# Side-chain replacements in a nanobody against a HesB family protein

The target was a HesB family protein from Coxiellaceae.

Target sequence: MTQAETIIEFTKAAYTHIQSLIKKRTEHSFFRLSIKKTGCSGYMYQPEIVENPKENDVLMKTAIGLSVAIDPKCLHMIKGTVVDYVKKDLGQYQLHFNNPNAIGACGCGESFHLKEE

Starting nanobody, numbered sequentially along its chain: QVQLVESGGALVQPGGSLRLSCAASGFLASAKYMRWYRQAPGKEREWVAGMVSDYNGTSYEDSVKGRFTISRDDARNTVYLQMNSLKPEDTAVYYCNVVFSRSYWGQGTQVTVSS

Modelled complex:
Amino acid sequence: MTQAETIIEFTKAAYTHIQSLIKKRTEHSFFRLSIKKTGCSGYMYQPEIVENPKENDVLMKTAIGLSVAIDPKCLHMIKGTVVDYVKKDLGQYQLHFNNPNAIGACGCGESFHLKEE
Amino acid sequence: QVQLVESGGALVQPGGSLRLSCAASGFLASAKYMRWYRQAPGKEREWVAGMVSDYNGTSYEDSVKGRFTISRDDARNTVYLQMNSLKPEDTAVYYCNVVFSRSYWGQGTQVTVSS
Repeated sequence: MTQAETIIEFTKAAYTHIQSLIKKRTEHSFFRLSIKKTGCSGYMYQPEIVENPKENDVLMKTAIGLSVAIDPKCLHMIKGTVVDYVKKDLGQYQLHFNNPNAIGACGCGESFHLKEE
Repeated sequence: QVQLVESGGALVQPGGSLRLSCAASGFLASAKYMRWYRQAPGKEREWVAGMVSDYNGTSYEDSVKGRFTISRDDARNTVYLQMNSLKPEDTAVYYCNVVFSRSYWGQGTQVTVSS
């Protein structure tokens, strides 16, 4: 009950990458996820590594063992998202967010649209 | 190339149970993740349940949580959706989605819940 239900999940590739970033900071750090509205119906994922979650963040530990903080404002919009770590066209790697509730998401997985609103 | 075929859809009474199957022609154990979606007449397709392959982490849409269970059997190359306590609102065509390097979809199976 005190642990939040699993809201988002991570591939092993994403977990490995994020854990390496956490270890460079402090081992008590969280992967924090929020969104930013971009235009009328667009949103952008805002992933970050934070030592201290915000007061009202929803805290969870994923099944793979990653400590996650989620901005409550975006909780219902991102439920079911799988975070991957993928090689892009120019050879660099970045996080990719596959949101099952998104409409017209870009292939890069950095932004998405929702139906109405 | 991977082909997915859903089966198990039926007409059931409210409160009943069904188990949907999604048979994959490919090696399911190498998938990244898999999901079930549904689409009721006149509505947009909506996500229902998902599972990450590496450690079987699952997630569910709020209206089905506690009633539906996603699972898989790698030996049979099959993804399942166990649906319990079915409601008329669950009436829809159910689609299986499995993601490797690419995303693959089945053609759907009809579930109808009516008295």

All structures and all effects of sequence changes described here were computed, not measured.

## Round 1: T58D

T58D was predicted to be detrimental to binding relative to the starting design, which remained the current lead. In CDR2, threonine and aspartate alike only grazed target T6 and E9, but binder Y55 lost its packing against E9. A negative charge near that glutamate may have been unwelcome.

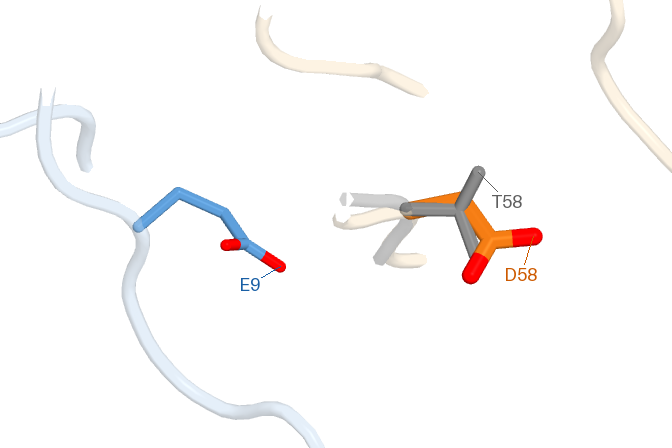
T58D beside target E9, with the old side chain in gray, the new one in orange and the target in blue. Here and below, any dashes link polar atoms that lie close in one sampled model; the text counts only contacts that most of the models share.

## Round 2: Y33F + S103D

Y33F + S103D tightened the binder's predicted hold on the target, and this design became the current lead. In CDR1, phenylalanine kept the tyrosine's packing against target strand residues V82 and N98 but gave up its hydrogen bond to N98. Position 103, in CDR3, made no lasting contact before or after. The contacts did not explain the gain, and neither replacement could be credited alone.

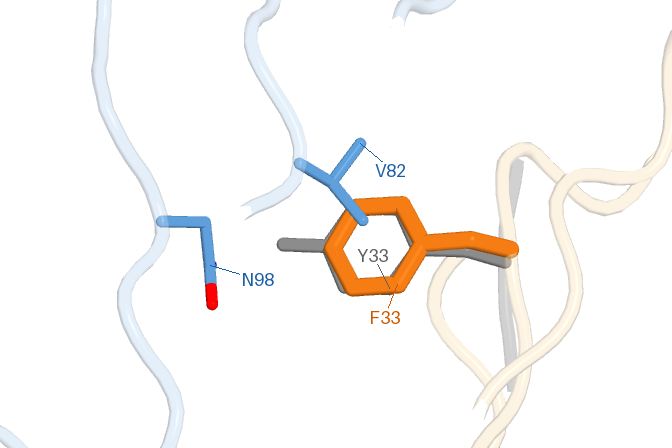
Y33F with target V82 and N98.

## Round 3: F33I

F33I left the modelled complex about as stable as the current lead and was not kept. Isoleucine lay against the same target residues, V82 and N98, while binder V52 gained contact with target T11. An aromatic ring appeared unnecessary at this position.

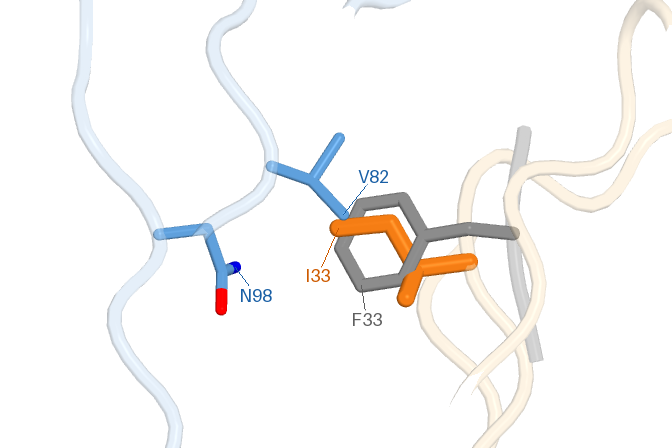
F33I with target V82 and N98.

## Round 4: S59I

S59I was predicted to benefit binding and was carried into the current lead. The CDR2 serine had only brushed target T6 and G80, whereas isoleucine nestled against T6, I7, I8, E9 and G80. The larger, nonpolar side chain probably filled unused space between these target loops.

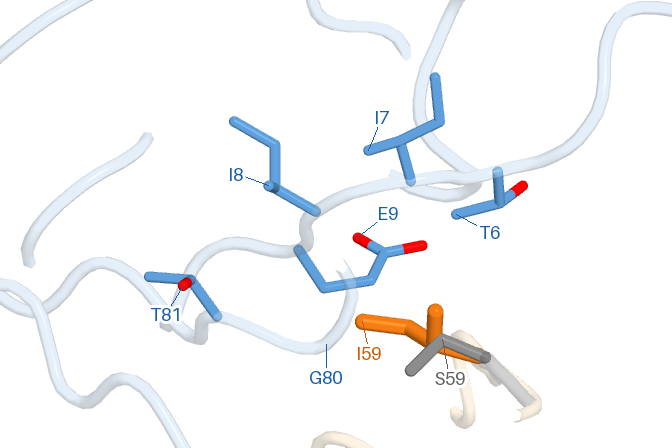
S59I among target T6, I7, I8, E9, G80 and T81.

## Round 5: I59V

I59V left the predicted hold much as it was, so the current lead kept isoleucine. Valine retained target T6, I7 and G80, lost I8 and E9, and picked up K79. Binder K32 also gained packing against target D84. A slightly smaller branched side chain seemed to serve equally well.

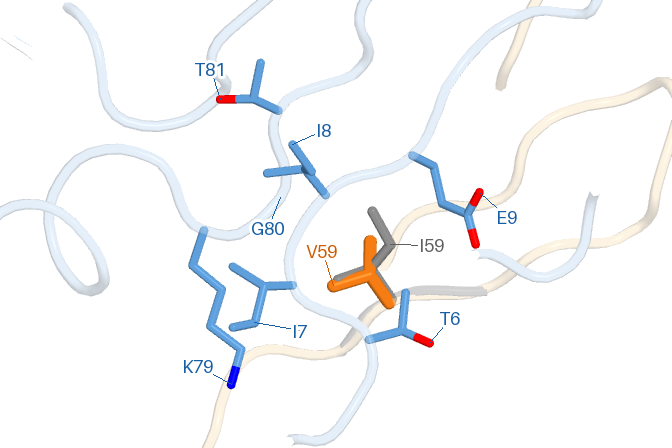
I59V among target T6 to E9 and K79 to T81.

## Round 6: F33H + Y55F

F33H + Y55F greatly destabilized the modelled complex relative to the current lead and was discarded. The binder shifted, and histidine merely grazed target P100 instead of covering V82 and N98. In CDR2, Y55 had hydrogen-bonded to target E9 and the F10 backbone while resting against E9, F10, A63 and I64; phenylalanine made no lasting contact.

Binder V52 also lost target V82, and binder R45 lost its backbone hydrogen bond to target K115. This round could not apportion the damage between the replacements.

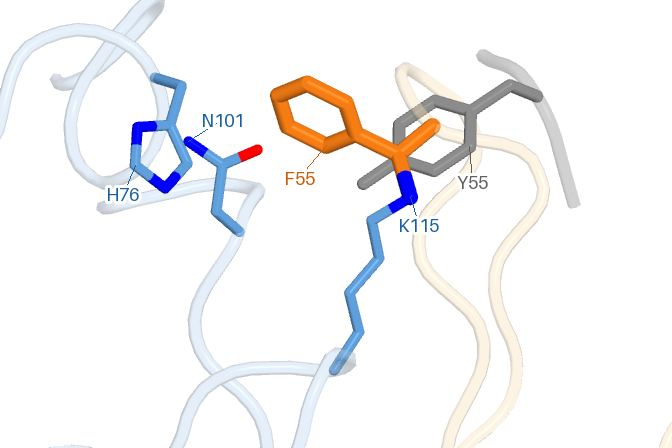
Y55F with target H76, N101 and K115, the old binder laid onto the new pose.

## Round 7: V52F + Y55W

V52F + Y55W was predicted to be highly detrimental to binding, and the current lead stood. In CDR2, V52 had touched target V82, whereas phenylalanine also reached E9, F10 and T11. Tryptophan kept the hydrogen bond to the target F10 backbone and the contact with I64, and met K12, but lost E9 and A63. The enlarged side chains may have crowded one another: broader contact at position 52 did not ensure a better fit.

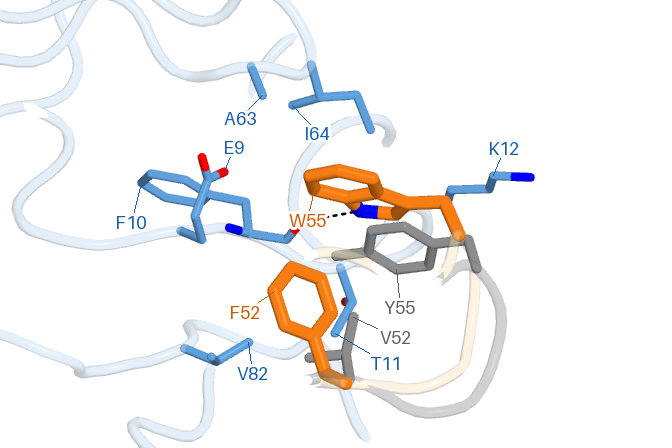
V52F + Y55W with target E9 to K12, A63, I64 and V82, the old binder laid onto the new pose.

## Round 8: G57H + I59N

G57H + I59N left the predicted hold far looser than that of the current lead and was dropped. Where the CDR2 glycine had skimmed target E9 and A63, histidine pressed against both and hydrogen-bonded to E9. Asparagine traded the isoleucine's broad packing for hydrogen bonds to target E9 and the T6 backbone.

Meanwhile, binder Y55 lost its hold on E9, and binder R45 its backbone bond to target K115. The new polar contacts apparently displaced a better arrangement.

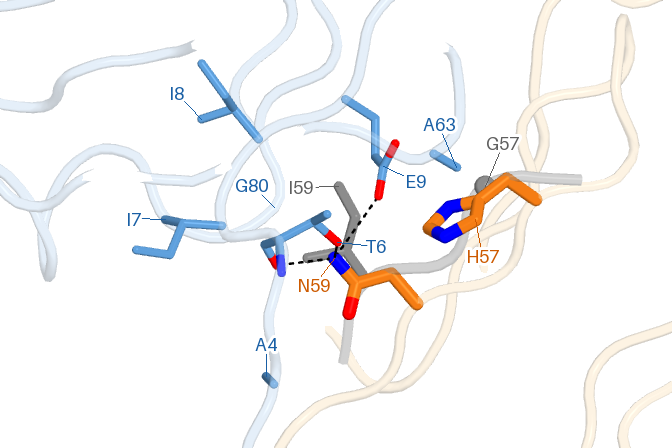
G57H + I59N with target A4, T6 to E9, A63 and G80.

## Round 9: F33W

F33W left the stability of the modelled complex essentially unchanged, and the current lead kept phenylalanine. Tryptophan retained target V82 and N98 and extended to T11 and D84. The site evidently had room for a larger ring but offered no reward for it.

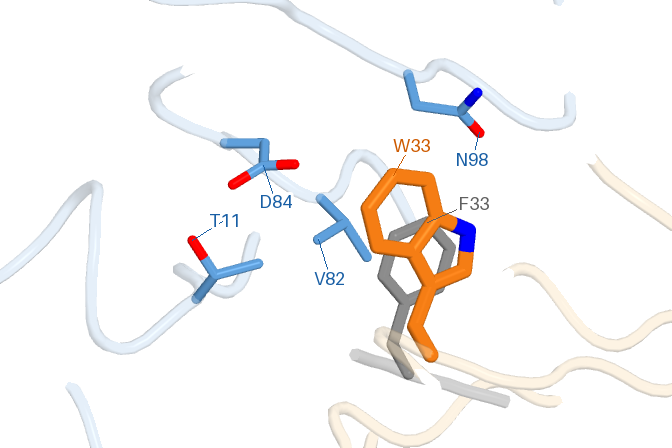
F33W with target T11, V82, D84 and N98.

## Round 10: R35F + T58Q

R35F + T58Q was predicted to be severely detrimental to binding relative to the current lead and was not kept. In CDR1, R35 had hydrogen-bonded to the target G80 and N98 backbones and to the N98 side chain, while lying against P100. Phenylalanine could supply none of those bonds, whereas T58 had been only marginally involved. The variant could not be placed reliably on the target, so its contacts were unknown.

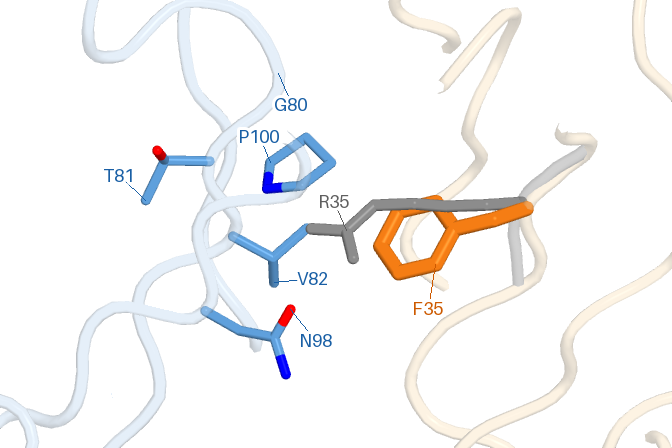
R35F with target G80, T81, V82, N98 and P100, the variant laid onto the earlier design's pose.

## Round 11: V52Y + G57D

V52Y + G57D greatly loosened the predicted hold, and the current lead stayed. No dependable binding position emerged. Tyrosine may have been too bulky for the valine's place against target V82, or aspartate may have been repelled by target E9, which the glycine had lightly touched.

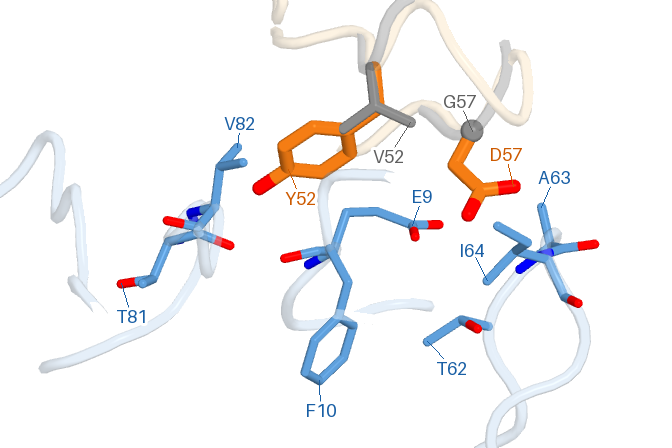
V52Y + G57D with target E9, F10, T62 to I64, T81 and V82, the variant laid onto the earlier design's pose.

## Round 12: F33K

F33K sharply destabilized the modelled complex compared with the current lead and was rejected. The phenylalanine's packing against target V82 and N98 gave way to an uncertain placement of the whole binder. Since isoleucine and tryptophan had both been tolerated, the likely problem was a charge against this partly nonpolar surface.

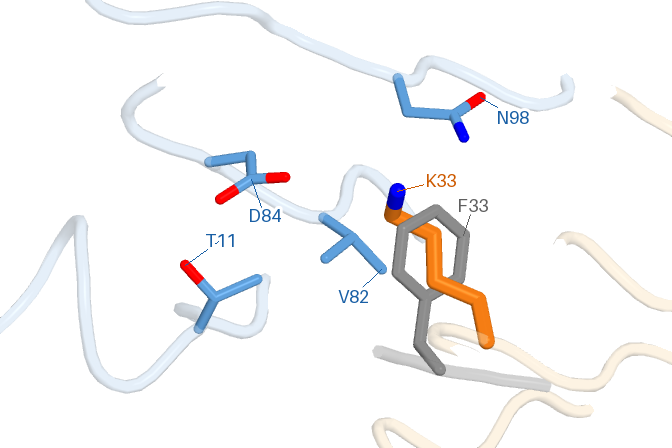
F33K with target T11, V82, D84 and N98.

## Round 13: F33I + V52R

F33I + V52R was predicted to harm binding greatly and did not displace the current lead. Both original side chains had rested on target V82, and the variant found no convincing position. F33I alone had been neutral, which pointed to arginine, probably too long or too polar for the valine's place.

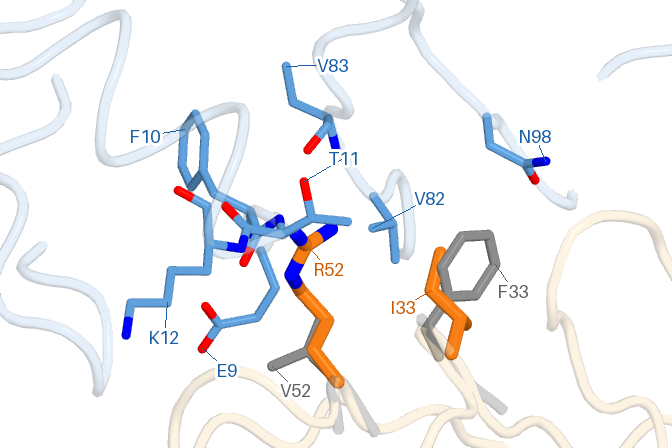
F33I + V52R with target E9 to K12, V82, V83 and N98, the variant laid onto the earlier design's pose.

## Round 14: F100Y

F100Y left the predicted hold about as it was in the current lead and was not adopted. Neither residue at this CDR3 position made consistent contact with the target, so the added hydroxyl apparently had no partner there.

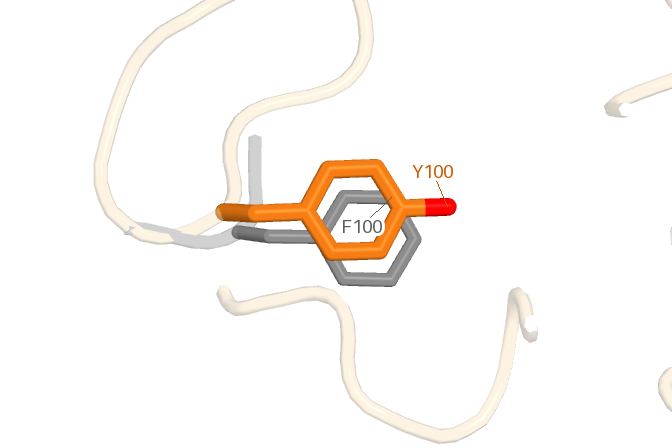
F100Y, with no target residue close enough to be drawn.

## Round 15: R35F

R35F strongly destabilized the modelled complex, so the current lead kept arginine. As in round 10, the binder could not be placed with confidence, but here the replacement stood alone. Arginine's hydrogen bonds to target G80 and N98 probably anchored the interface in a way that a nonpolar ring could not.

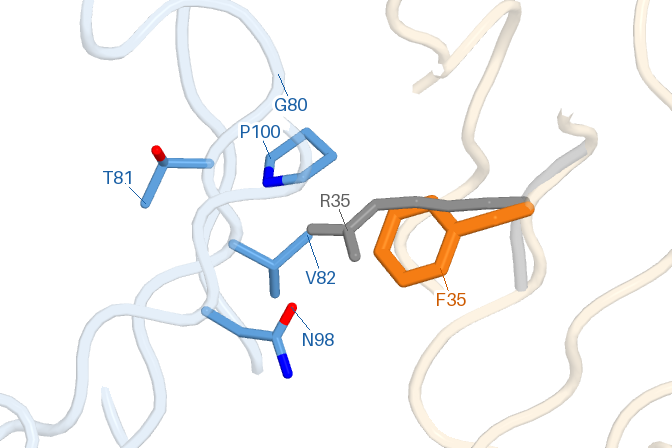
R35F with target G80, T81, V82, N98 and P100, the variant laid onto the earlier design's pose.

## Round 16: D54Q

D54Q was predicted to be neutral for binding relative to the current lead and was not carried forward. In CDR2, glutamine still leaned on the target's helical residue K12 but lacked the aspartate's hydrogen bond to its backbone. Neither that bond nor the negative charge appeared essential.

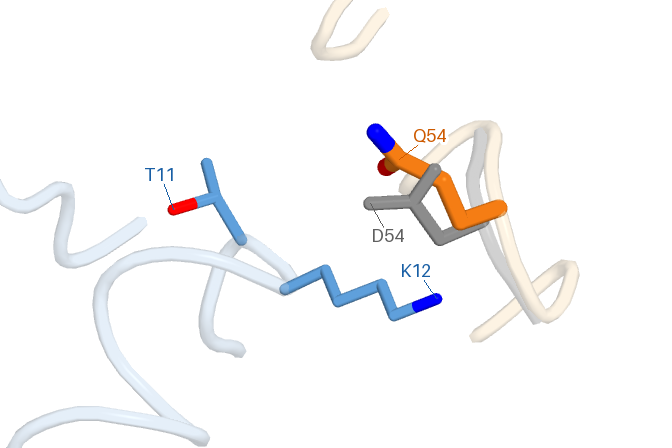
D54Q with target T11 and K12.

## Round 17: K32W + R35Y

K32W + R35Y left the predicted hold much looser than that of the current lead and was set aside. No trustworthy arrangement of the complex was found. The replacements removed both the CDR1 lysine that formed a salt bridge with target D84 and the arginine that bonded to target G80 and N98. Losing arginine might have been enough, so the value of the salt bridge remained unresolved.

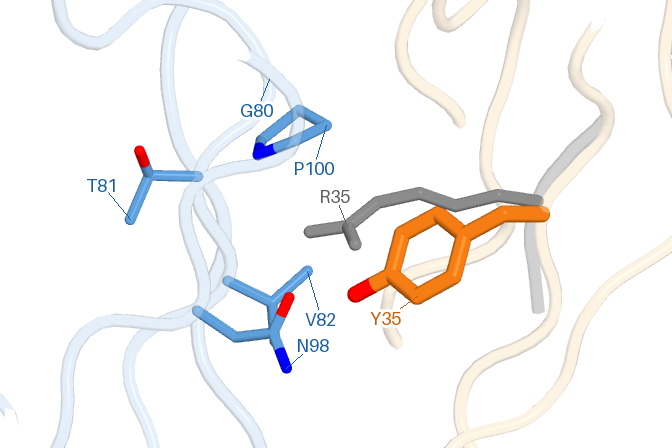
R35Y with target G80, T81, V82, N98 and P100, the variant laid onto the earlier design's pose.

## Round 18: Y55F + I59T

Y55F + I59T left the modelled complex about equally stable, and the current lead was retained. Phenylalanine lost the tyrosine's hydrogen bonds to target E9 and F10 and settled against K12, Y15 and I64. Threonine kept target T6, I8 and G80 but lost I7 and E9. The tyrosine hydroxyl was thus dispensable in this setting, casting suspicion on F33H, or its pairing with Y55F, in round 6.

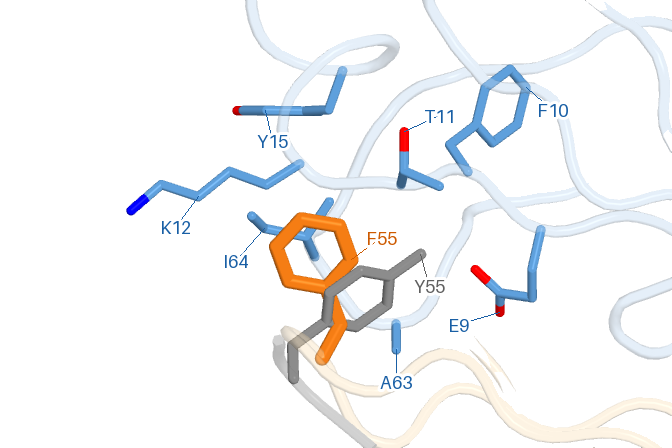
Y55F with target E9 to K12, Y15, A63 and I64.

## Round 19: T58S

T58S was predicted to be neutral for binding and left the current lead in place. Serine, like threonine, made only glancing contact with target T6 and E9. Its tolerance suggested that aspartate had suffered in round 1 from its charge rather than from the loss of threonine's methyl group.

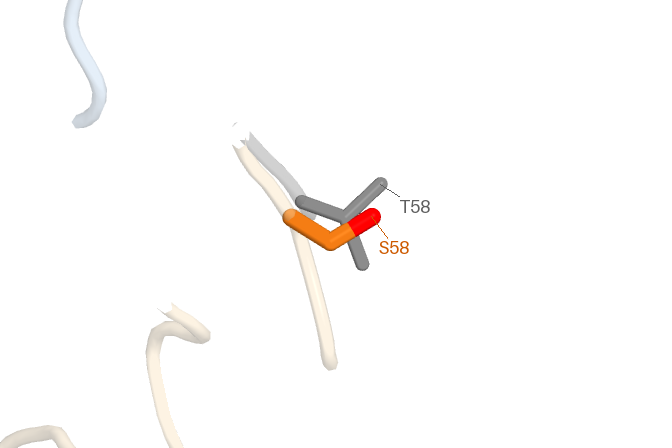
T58S, with no target residue close enough to be drawn.

## What the target wants from a binder

The best design carried Y33F + S59I + S103D. It was predicted to bind better than the starting design, with moderate confidence in the modelled interface.

Final sequence: QVQLVESGGALVQPGGSLRLSCAASGFLASAKFMRWYRQAPGKEREWVAGMVSDYNGTIYEDSVKGRFTISRDDARNTVYLQMNSLKPEDTAVYYCNVVFSRDYWGQGTQVTVSS

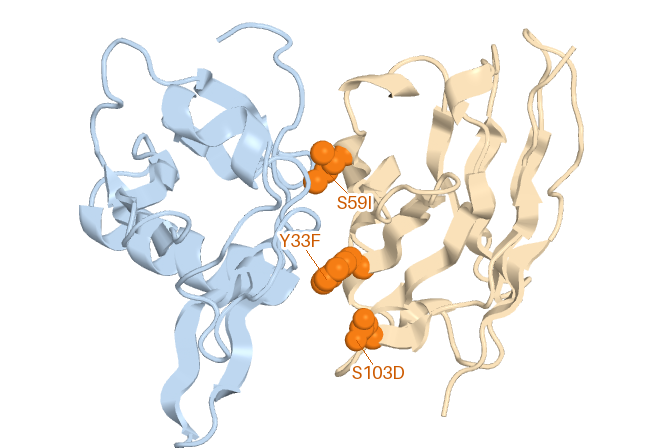
The final complex, with the target in pale blue, the binder in pale orange and the side chains that differ from the start as orange spheres.

The predictions favored arginine at binder position 35, hydrogen-bonded to target G80 and N98, and a hydrophobic residue at 33 over target V82 and N98, where phenylalanine, isoleucine and tryptophan were comparable. At 59 they favored a branched side chain between the target's T6 to E9 stretch and G80: isoleucine improved on serine, valine matched it, and threonine was tolerated alongside Y55F. Position 55 accepted tyrosine or, in that pairing, phenylalanine near target I64.

Binder K32, D62 and K65 formed salt bridges with target D84, K79 and E5, respectively, and framework Y37 and W47 rested against target P100, though none was tested alone. Binder positions 54 and 100 tolerated modest changes.

The predictions argued against an aromatic residue at binder position 35, lysine at 33 and aspartate at 58. They also favored keeping V52 and G57 small and avoiding histidine at 33, tryptophan at 55 and asparagine at 59, although that evidence came only from paired replacements.